# Reading a minibinder interface, swap by swap

The target was a pyridoxamine 5'-phosphate oxidase N-terminal domain-containing protein from Chloroflexota, possibly one domain of a longer chain.

Target sequence: MTKMTKMNEIQFNEYLSLPNIAHFITNNETGYPHSVPVWYEFVDGCFYVFAPANSAKVRNLKHNPKLTLSIASEDQPYRYVTVSGNAEFINGDYQDKLVSIASRYEGVPGGEEIVAEFQAQSEIVLIALKPSNRLVTFSSKD

Starting minibinder, 75 residues: SKSELEKQQEEYAKTFKKQLKEILSDLKSGKDSKKESKARLDKLKALIMFNLDGPTEQMEEIDELADQIEEAINQ

Folding the sequences together gives this model.
């Protein structure tokens, strides 16, 4: 019998170390939520995502900083993390963070290469989310 | 304001569809190996995810082309 329980701290950190896709959910002006897949990295209690500066997700955050990330596994054991809070745009030199995020999905040489290609096409912004008290986690017990 | 952002999205979609068709053509003709085609597809999927703002009719056609390439790679 599969039992759904809240992740403990070890399970939570192990799950967020996996390169699952996060769904980046923002509020748009039409009243429907806007949701797109993104890469992310969880470090020191914060989620980091990069995006084109001239994109719908960034425009939405500039009007309403409320952000939800939903990260569910594709395969068993089924797990998910849902976090919400106010997004912040990170200033300064964050090139290493862009590469770190991308390398989780593309590997080290692949991450450097794909970030360079993204930057050739558009200005990239870095977004941070420190979760509010509405952190929801689940894991099937094995 | 549909406008500059919507025009940008339309241009991205046209470019990505063309690139997907090229990958499929190069795979089916034997110009590219299955391994080369997979690498090109994976890179393009990352570019699509990064640049497109999400669920439109454009994404349906893009997804269909990507599926055709995946099917051909796995044969």
């Amino acid at each position: 019998m599969t039992k759904m329980t809240k992740m403990n701290e070890i399970q939570f950190n192990e799950y967020l170390s996996l390169p699952n896709i996060a769904h980046f959910i923002t509020n748009n002006e039409t009243g429907y939520p806007h949701s797109v897949p993104v890469w992310y990295e969880f470090v020191d209690g914060c989620f980091y995502v990069f995006a084109p500066a001239n994109s719908a997700k960034v425009r939405n955050l500039k009007h309403n900083p409320k952000l939800t990330l939903s990260i569910a596994s594709e395969d068993q054991p089924y797990r998910y993390v849902t976090v919400s809070g106010n997004a912040e745009f990170i200033n300064g030199d964050y090139q290493d963070k862009l590469v770190s995020i991308a390398s989780r999905y593309e590997g080290v040489p692949g991450g450097e290469e794909i970030v360079a290609e993204f930057q050739a096409q558009s200005e990239i912004v870095l977004i941070a989310l420190k979760p509010s008290n509405r952190l929801v986690t689940f894991s099937s017990k094995d | 304001s549909k406008s500059e952002l919507e025009k940008q999205q339309e241009e991205y979609a046209k470019t990505f569809k063309k690139q997907l068709k090229e990958i499929l053509s190069d795979l089916k003709s034997g110009k590219d190996s299955k391994k080369e085609s997979k690498a090109r597809l994976d890179k393009l999927k990352a570019l699509i995810m990064f640049n497109l703002d999400g669920p439109t009719e454009q994404m349906e056609e893009i997804d269909e082309l990507a599926d055709q390439i995946e099917e051909a790679i796995n044969q």

The target's site combined strand residues (H34, V36 to V38, F50 to P52, I124), helical residues (including A56, K57, E117, F118 and Q121) and loop residues such as W39 and S55. The binder met it mainly with helix 2 and the following loop.

All structures and binding effects here were computed, not measured. Each design was built on, and compared with, the best so far, called the incumbent. Swaps always name binder residues.

## 1. D53E + A66I

Binder loop residue D53 lay against target A56 and hydrogen-bonded to its backbone, while its own backbone bonded to target H34. A66, in helix 3, had no steady target contact. Introduced into this binder, the pair was a predicted improvement for binding, and became the incumbent.

E53 kept those contacts, spread over target H34, V36 and S55, and gained a backbone hydrogen bond and a salt bridge with target K57. I66 stayed off the interface. Glutamate's extra methylene probably supplied useful reach, though neither swap was tested alone.

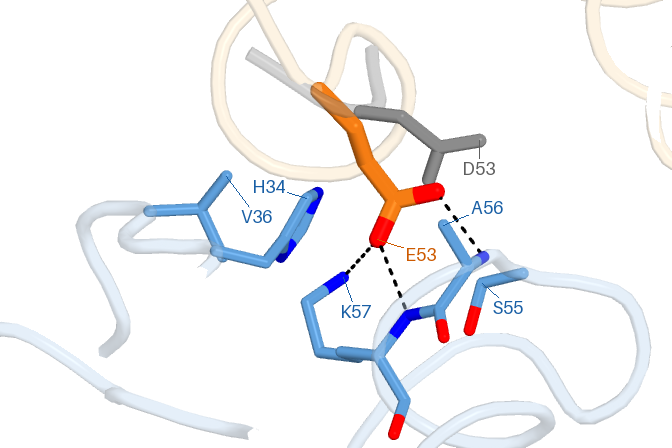
D53E beside target H34, V36, S55, A56 and K57, with the old side chain gray, the new one orange and target residues blue. The close-ups each come from a single predicted structure, whose polar contacts are dashed; only those that persist from model to model count as bonds in the text.

## 2. N51Y + E53V

Binder N51, in helix 2, hydrogen-bonded to target Q121, and E53 held target A56 and K57. Introducing these swaps sharply lowered predicted affinity, and the incumbent stood.

No reliable pose emerged. Valine can form neither a salt bridge nor side-chain hydrogen bonds, a plausible cost, although the bulky tyrosine may have contributed.

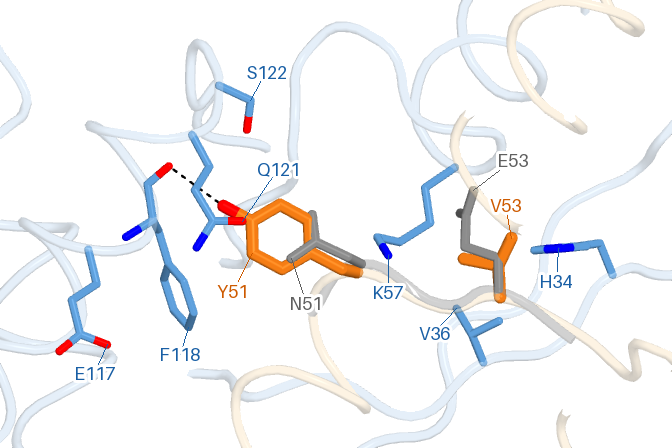
E53V and N51Y near target H34, V36, K57, F118 and Q121.

## 3. L5A + M49W + E53L

Binder L5, in helix 1, covered target N54 to A56 and R59. M49, in helix 2, touched target I21, P37 and W39, and E53 paired with target K57. When these swaps were tried, modelled binding dropped steeply, and they were discarded.

The binder could not be placed with confidence. Lost coverage at 5, crowding at 49 and lost charge at 53 were all possible causes.

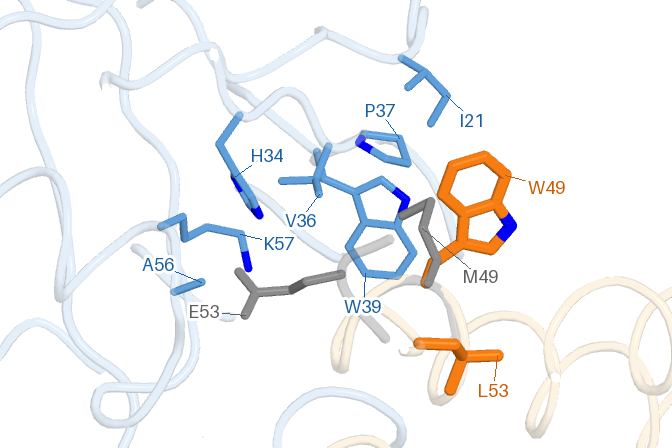
E53L and M49W, overlaid on the incumbent's pose, near target I21, P37, W39 and K57.

## 4. L47H + M49W + F50E

All three positions lay in helix 2. L47 touched target F118, M49 lay by target P37 and W39, and binder F50 nestled among the target's own F50, A51, P52, F118 and I124. In this binder, the trio was a large predicted setback and was dropped.

The pose was too uncertain to read. Burying a carboxylate among nonpolar groups is generally costly, making F50E a likely but unproven culprit.

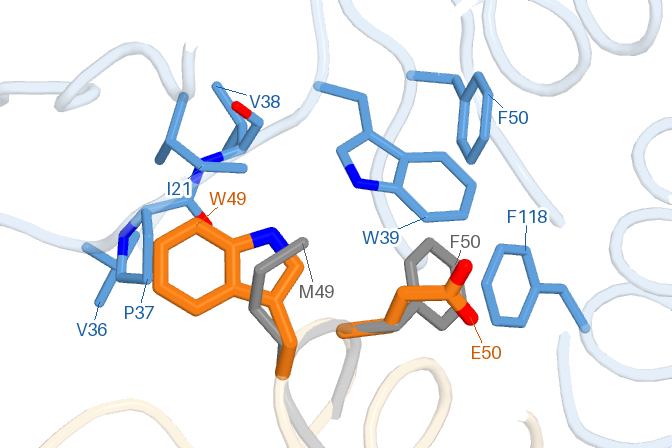
F50E and M49W, overlaid on the incumbent's pose, near target V36, P37, W39, F50 and F118.

## 5. L47F + M49L + I69V

Binder L47 reached only target F118, M49 touched target I21, P37 and W39, and I69 in helix 3 made no lasting target contact. Introducing the three swaps raised predicted affinity, and all were carried forward.

F47 spanned target I114, E117, F118 and Q121. L49 traded target I21 for V38, while V69 remained off the interface. The broad ring probably covered the target helix better, though the gain belonged to the set.

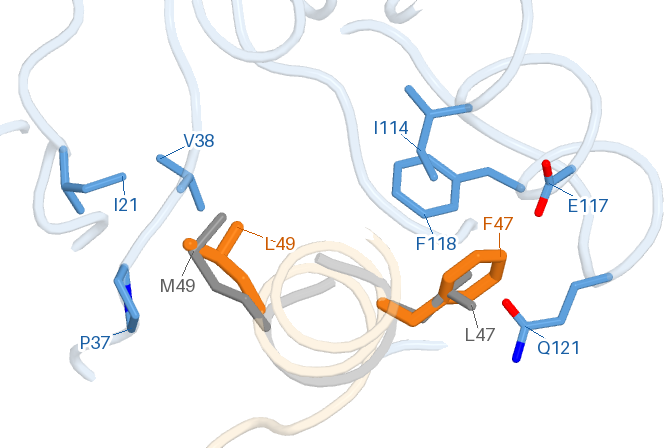
M49L and L47F among target I21, P37, V38, I114, E117, F118 and Q121.

## 6. S3E + F16Y + T56S

Binder S3 and F16, in helix 1, and loop residue T56 all lacked steady contact with the target. With these swaps, modelled binding rose, and the design became the incumbent.

Y16 just grazed target Q121, and the other two still made no steady contact. The contacts did not explain this gain.

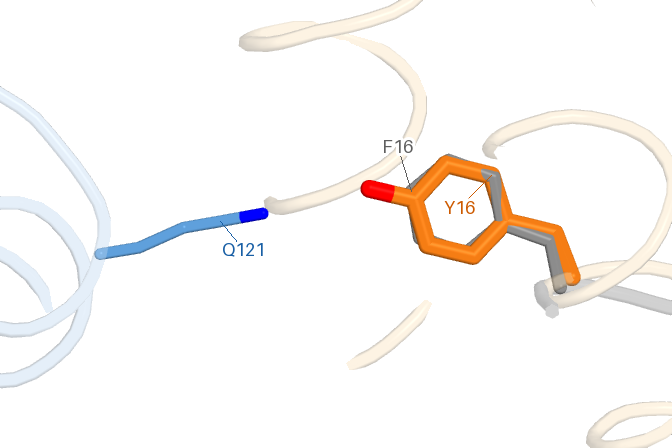
F16Y near target Q121.

## 7. E3S + E53D + S56I

Binder E3 and S56 were off the interface, whereas E53 lay along target H34, V36 and S55 to K57. Introduced into the incumbent, these swaps were a predicted setback and were not kept.

D53 still bonded to the backbone of target A56 and K57 but lost the salt bridge and the V36 contact. S3 and I56 stayed unengaged. Elsewhere, binder L52 gained contacts with target P37 and K57, while binder L5 lost most of its patch. Aspartate's shorter reach was a plausible cause.

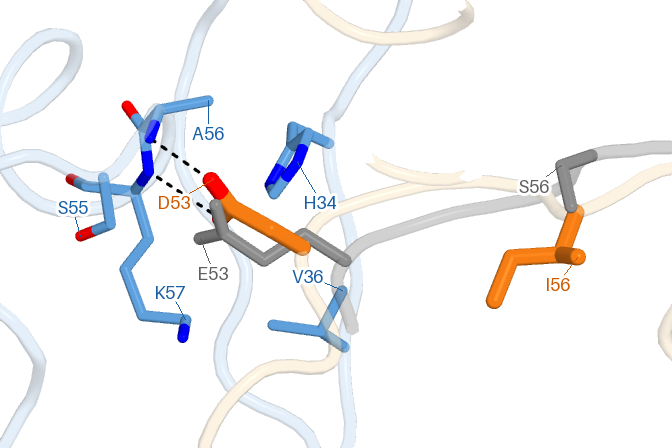
E53D and S56I with target H34, V36, S55, A56 and K57.

## 8. Q8L + E53Y + G54S

Binder Q8, in helix 1, brushed target N54, and loop residue G54 brushed target V36. E53 made its salt bridge to target K57. Introducing these swaps greatly lowered predicted affinity, so the incumbent remained.

No dependable pose was found. Tyrosine removed the charge, and replacing glycine may also have strained the loop.

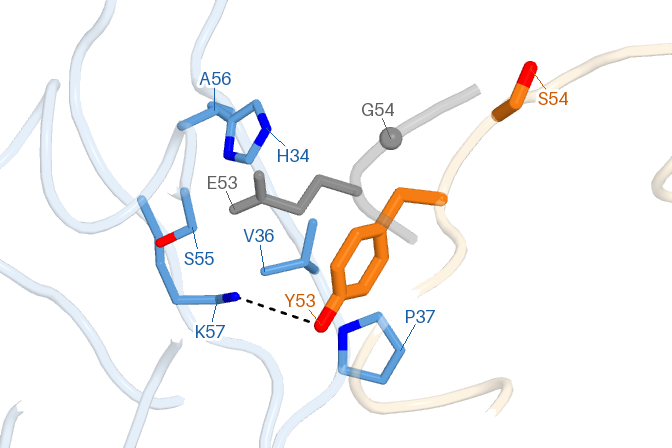
E53Y and G54S near target H34, V36, P37, A56 and K57.

## 9. K2R + A46L + N51A

Binder K2 skimmed target R59, A46 in helix 2 sat against target W39 and I114, and N51 bonded to target Q121. On trying these swaps, computed binding fell a long way, and they were rejected.

R2 formed a salt bridge with target E29 but sat near the like-charged R59. A51 lost the hydrogen bond. L46 additionally reached target E106, yet binder F47 lost target I114 and binder L49 lost target V38. The larger residue at 46 may have displaced its neighbors.

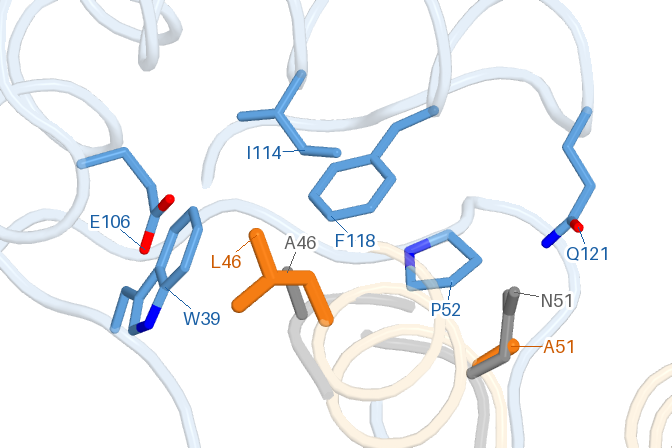
A46L and N51A with target W39, E106, I114, F118 and Q121.

## 10. L5A + L49V + N51Y

Binder L5 covered target N54 to A56 and R59, L49 lay along target P37 to W39, and N51 bonded to target Q121. For this binder, the combination was a predicted setback and was set aside.

Y51 fitted against target P52, F118, Q121 and S122, hydrogen-bonding to S122 and the F118 backbone. However, A5 only grazed target R59, and V49 kept only target P37. The smaller side chains probably gave up more than tyrosine added. That tyrosine fitted here also pointed toward E53V as the larger problem in design 2.

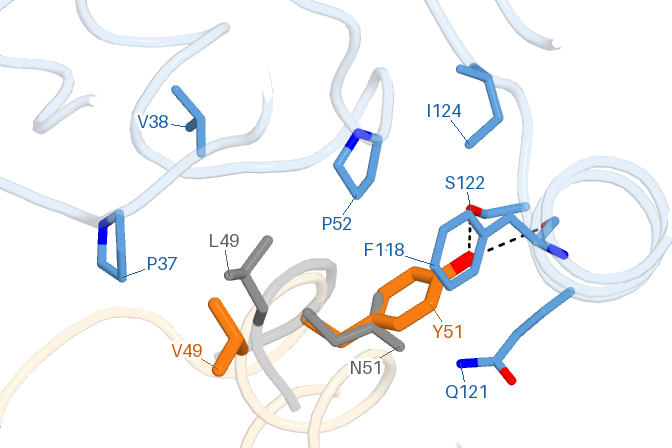
N51Y and L49V with target P37, V38, P52, F118, Q121 and S122.

## 11. D42H + M59I

Neither binder D42, in helix 2, nor M59, in helix 3, touched the target steadily. Introducing both swaps kept predicted affinity about the same, and the incumbent stayed.

H42 met target E106 and hydrogen-bonded to it, while I59 made no steady contact. A bond at the rim may gain little because water competes for both partners.

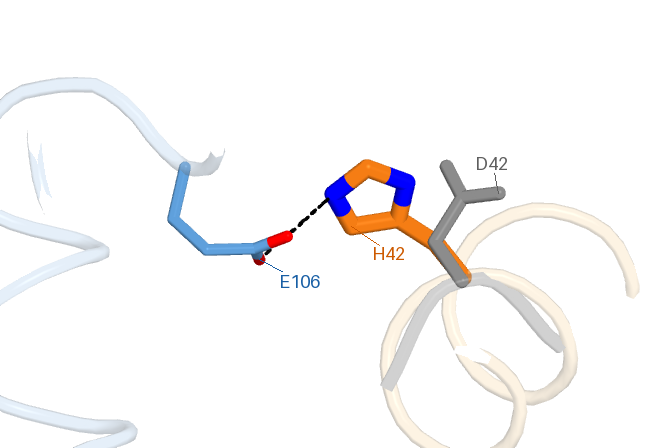
D42H beside target E106.

## 12. L5F + Q8N + N51Q

Binder L5 covered the patch from target N54 to R59, Q8 brushed target N54, and N51 bonded to target Q121. With these swaps, modelled binding held steady, and none was adopted.

F5 kept the patch apart from target R59, N8 still brushed target N54, and Q51 bonded to target Q121 and S122. Binder K43 and A46 lost some contact. Preserving each position's chemical character probably made the set tolerable.

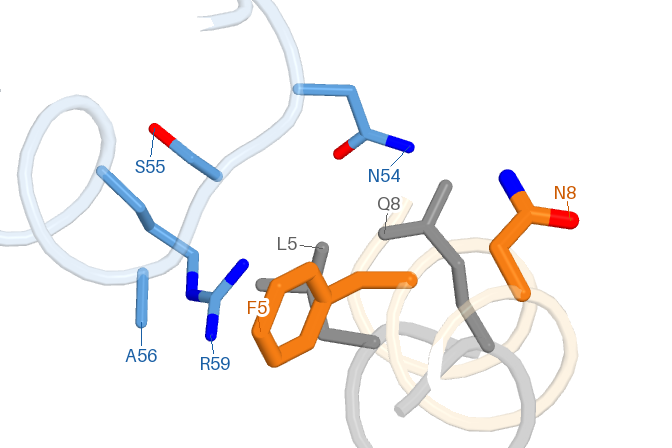
L5F and Q8N near target N54, S55, A56 and R59.

## 13. L49R + N51D + E53V

Binder L49 rested on target P37 to W39, N51 bonded to target Q121, and E53 paired with target K57. Introduced together, the swaps were a severe predicted setback, leaving the incumbent in place.

The modelled complex had no trustworthy arrangement. Arginine put charge on a nonpolar patch while valine removed it from a polar one, and either could have been costly.

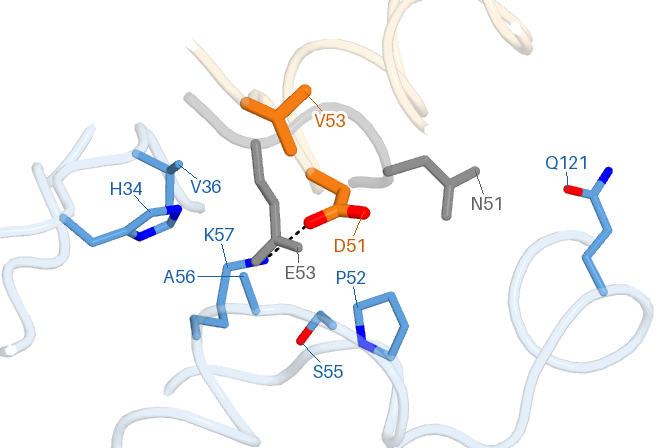
E53V and N51D near target H34, V36, P52, A56, K57 and Q121.

## 14. L49M + F50W + N51I

Binder L49 touched target P37 to W39, binder F50 filled the pocket by target P52, F118 and I124, and N51 bonded to target Q121. Introducing this trio lowered predicted affinity drastically, and it was abandoned.

No pose could be assigned confidently. Methionine had fitted at 49 earlier, so an oversized tryptophan or the lost polar group at 51 seemed likelier causes.

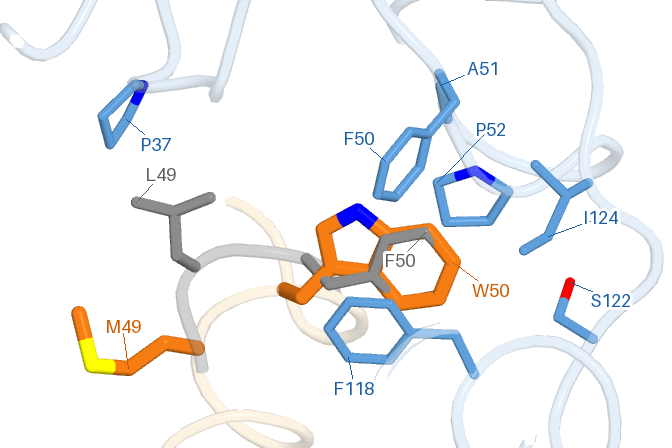
F50W and L49M among target P37, F50, A51, P52, F118 and I124.

## 15. D32N + D42H

Binder loop residue D32 and helix 2 residue D42 had no steady target partners. When the pair was tried, computed binding stayed level, and the incumbent was retained.

N32 remained unengaged. H42 again bonded to target E106, while binder K43 lay less closely against target E117. As in design 11, the new bond brought no evident benefit.

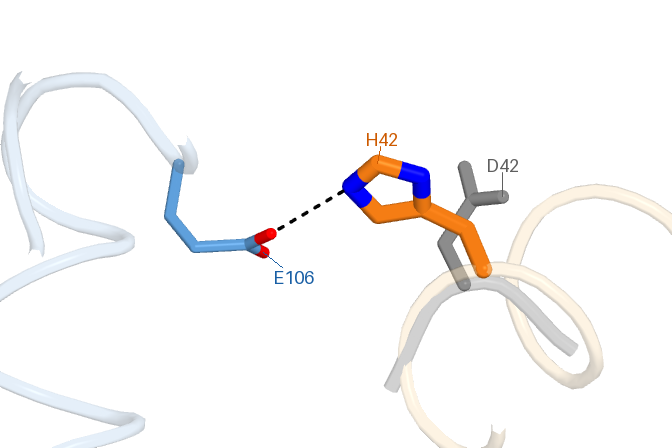
D42H next to target E106.

## 16. F47M + E53D

Binder F47 spanned target I114, E117, F118 and Q121, and E53 reached from target H34 to K57. In this binder, the pair was a major predicted setback and was not carried forward.

M47 kept only target F118 and Q121. D53 held on to target H34, S55 and A56 but lost V36 and K57. Weakening two anchors at once probably explained the size of the fall.

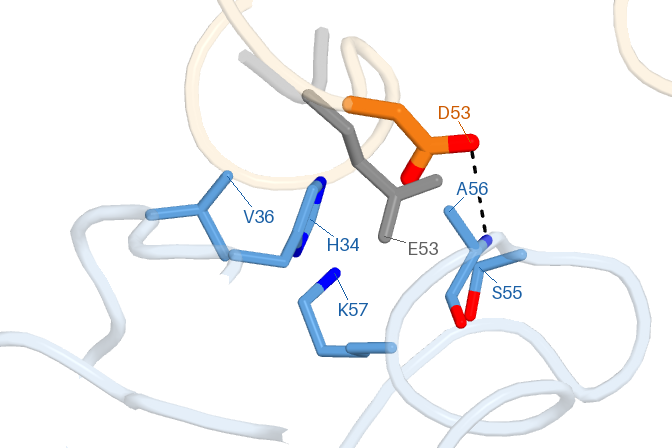
E53D with target H34, V36, S55, A56 and K57.

## 17. L5N + F50Y + E53Q

Binder L5 covered the patch around target S55, binder F50 occupied the nonpolar pocket, and E53 paired with target K57. Introducing these swaps cut predicted affinity heavily, so the incumbent stood.

The pose was unresolved. Even similar shapes can differ chemically: tyrosine adds a hydroxyl that needs a partner, and glutamine lacks glutamate's charge. Neither effect could be separated from L5N.

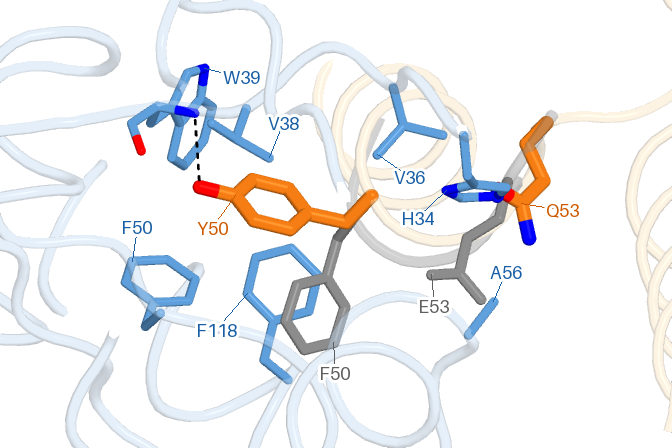
F50Y and E53Q near target H34, V36, W39, F50, A56 and F118.

## 18. F47Y + N51R + E53D

Binder F47 lay along the target helix from I114 to Q121, N51 bonded to target Q121, and E53 engaged target K57. With these swaps, modelled binding dropped sharply, and they were discarded.

Y47 hydrogen-bonded to target E117 but lost I114 and Q121. R51 bonded to target Q121 and S122, and D53 lost target V36, S55 and K57. The new hydrogen bonds apparently could not repay the lost coverage and salt bridge.

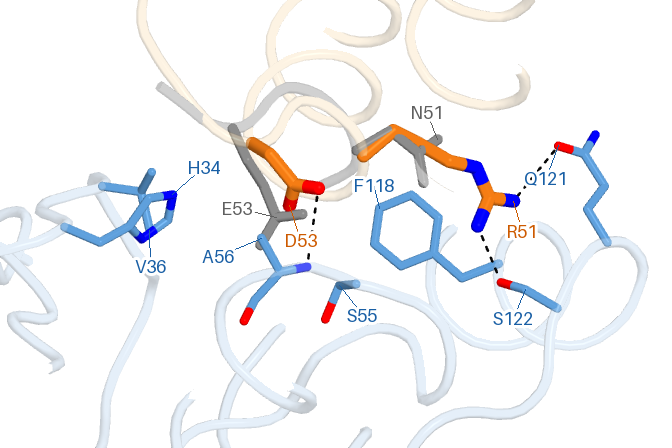
E53D and N51R with target H34, V36, A56, F118, Q121 and S122.

## 19. K2E + L5T + F47E

Binder K2 skimmed target R59, L5 covered the neighboring patch, and F47 lay over target I114, E117, F118 and Q121. Introduced into the incumbent, these swaps were a large predicted setback and were rejected.

E2 sat near target E29 and E47 near target E117, both like-charge pairings. T5 made only a hydrogen bond to target R59. Repulsion and lost nonpolar contact probably acted together.

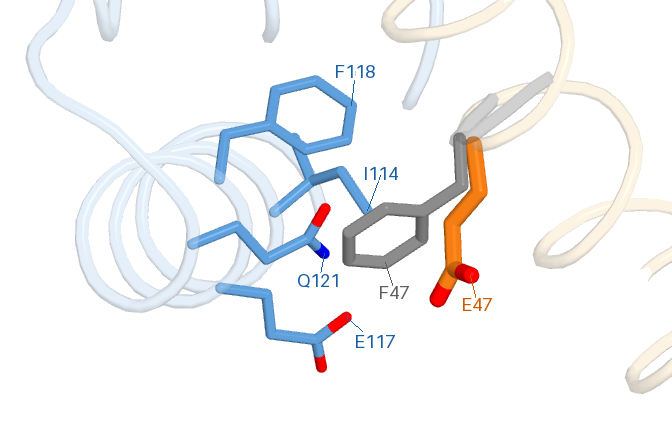
F47E beside target I114, E117, F118 and Q121.

## What the predictions favored

Design 6 was the best overall, carrying S3E + F16Y + L47F + M49L + D53E + T56S + A66I + I69V. Its predicted binding was far better than the start's, and its interface was modelled with confidence.

Final sequence: SKEELEKQQEEYAKTYKKQLKEILSDLKSGKDSKKESKARLDKLKAFILFNLEGPSEQMEEIDELIDQVEEAINQ

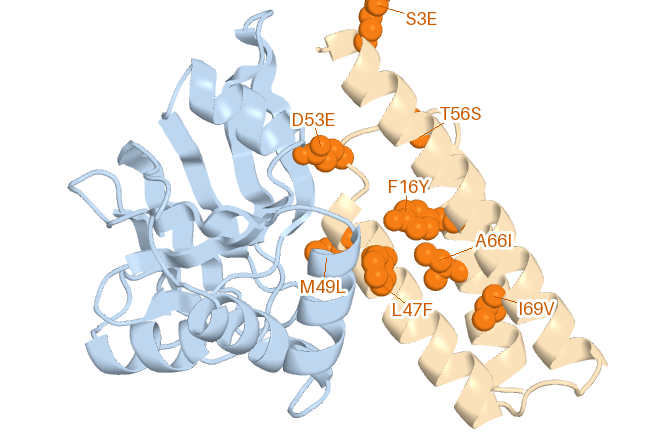
The final complex, with the target pale blue, the binder pale orange and side chains that differ from the start as orange spheres.

Because swaps always came in groups, these preferences were inferences. The predictions favored a nonpolar face on binder helix 2: phenylalanine at 47 across target I114 to Q121, leucine at 49 on target P37 to W39, and phenylalanine at 50 in the pocket by target P52, F118 and I124. A small alanine at binder 46 sat against target W39 and I114, and a sizeable nonpolar residue at binder 5, leucine or phenylalanine, covered target N54 to A56.

Around that core, they favored glutamate at binder 53, long enough to reach both the backbone and the charge of target K57. An amide at binder 51, asparagine or glutamine, suited target Q121, and binder K43 supplied a salt bridge to target E117.

The changes to avoid were those found in designs with weaker predicted binding: replacing binder F50 or E53, shrinking binder 5 or 49, enlarging binder 46, and putting charge at binder 47 or 49, notably an acid facing target E117. Extra hydrogen bonds at the rim offered no clear predicted gain.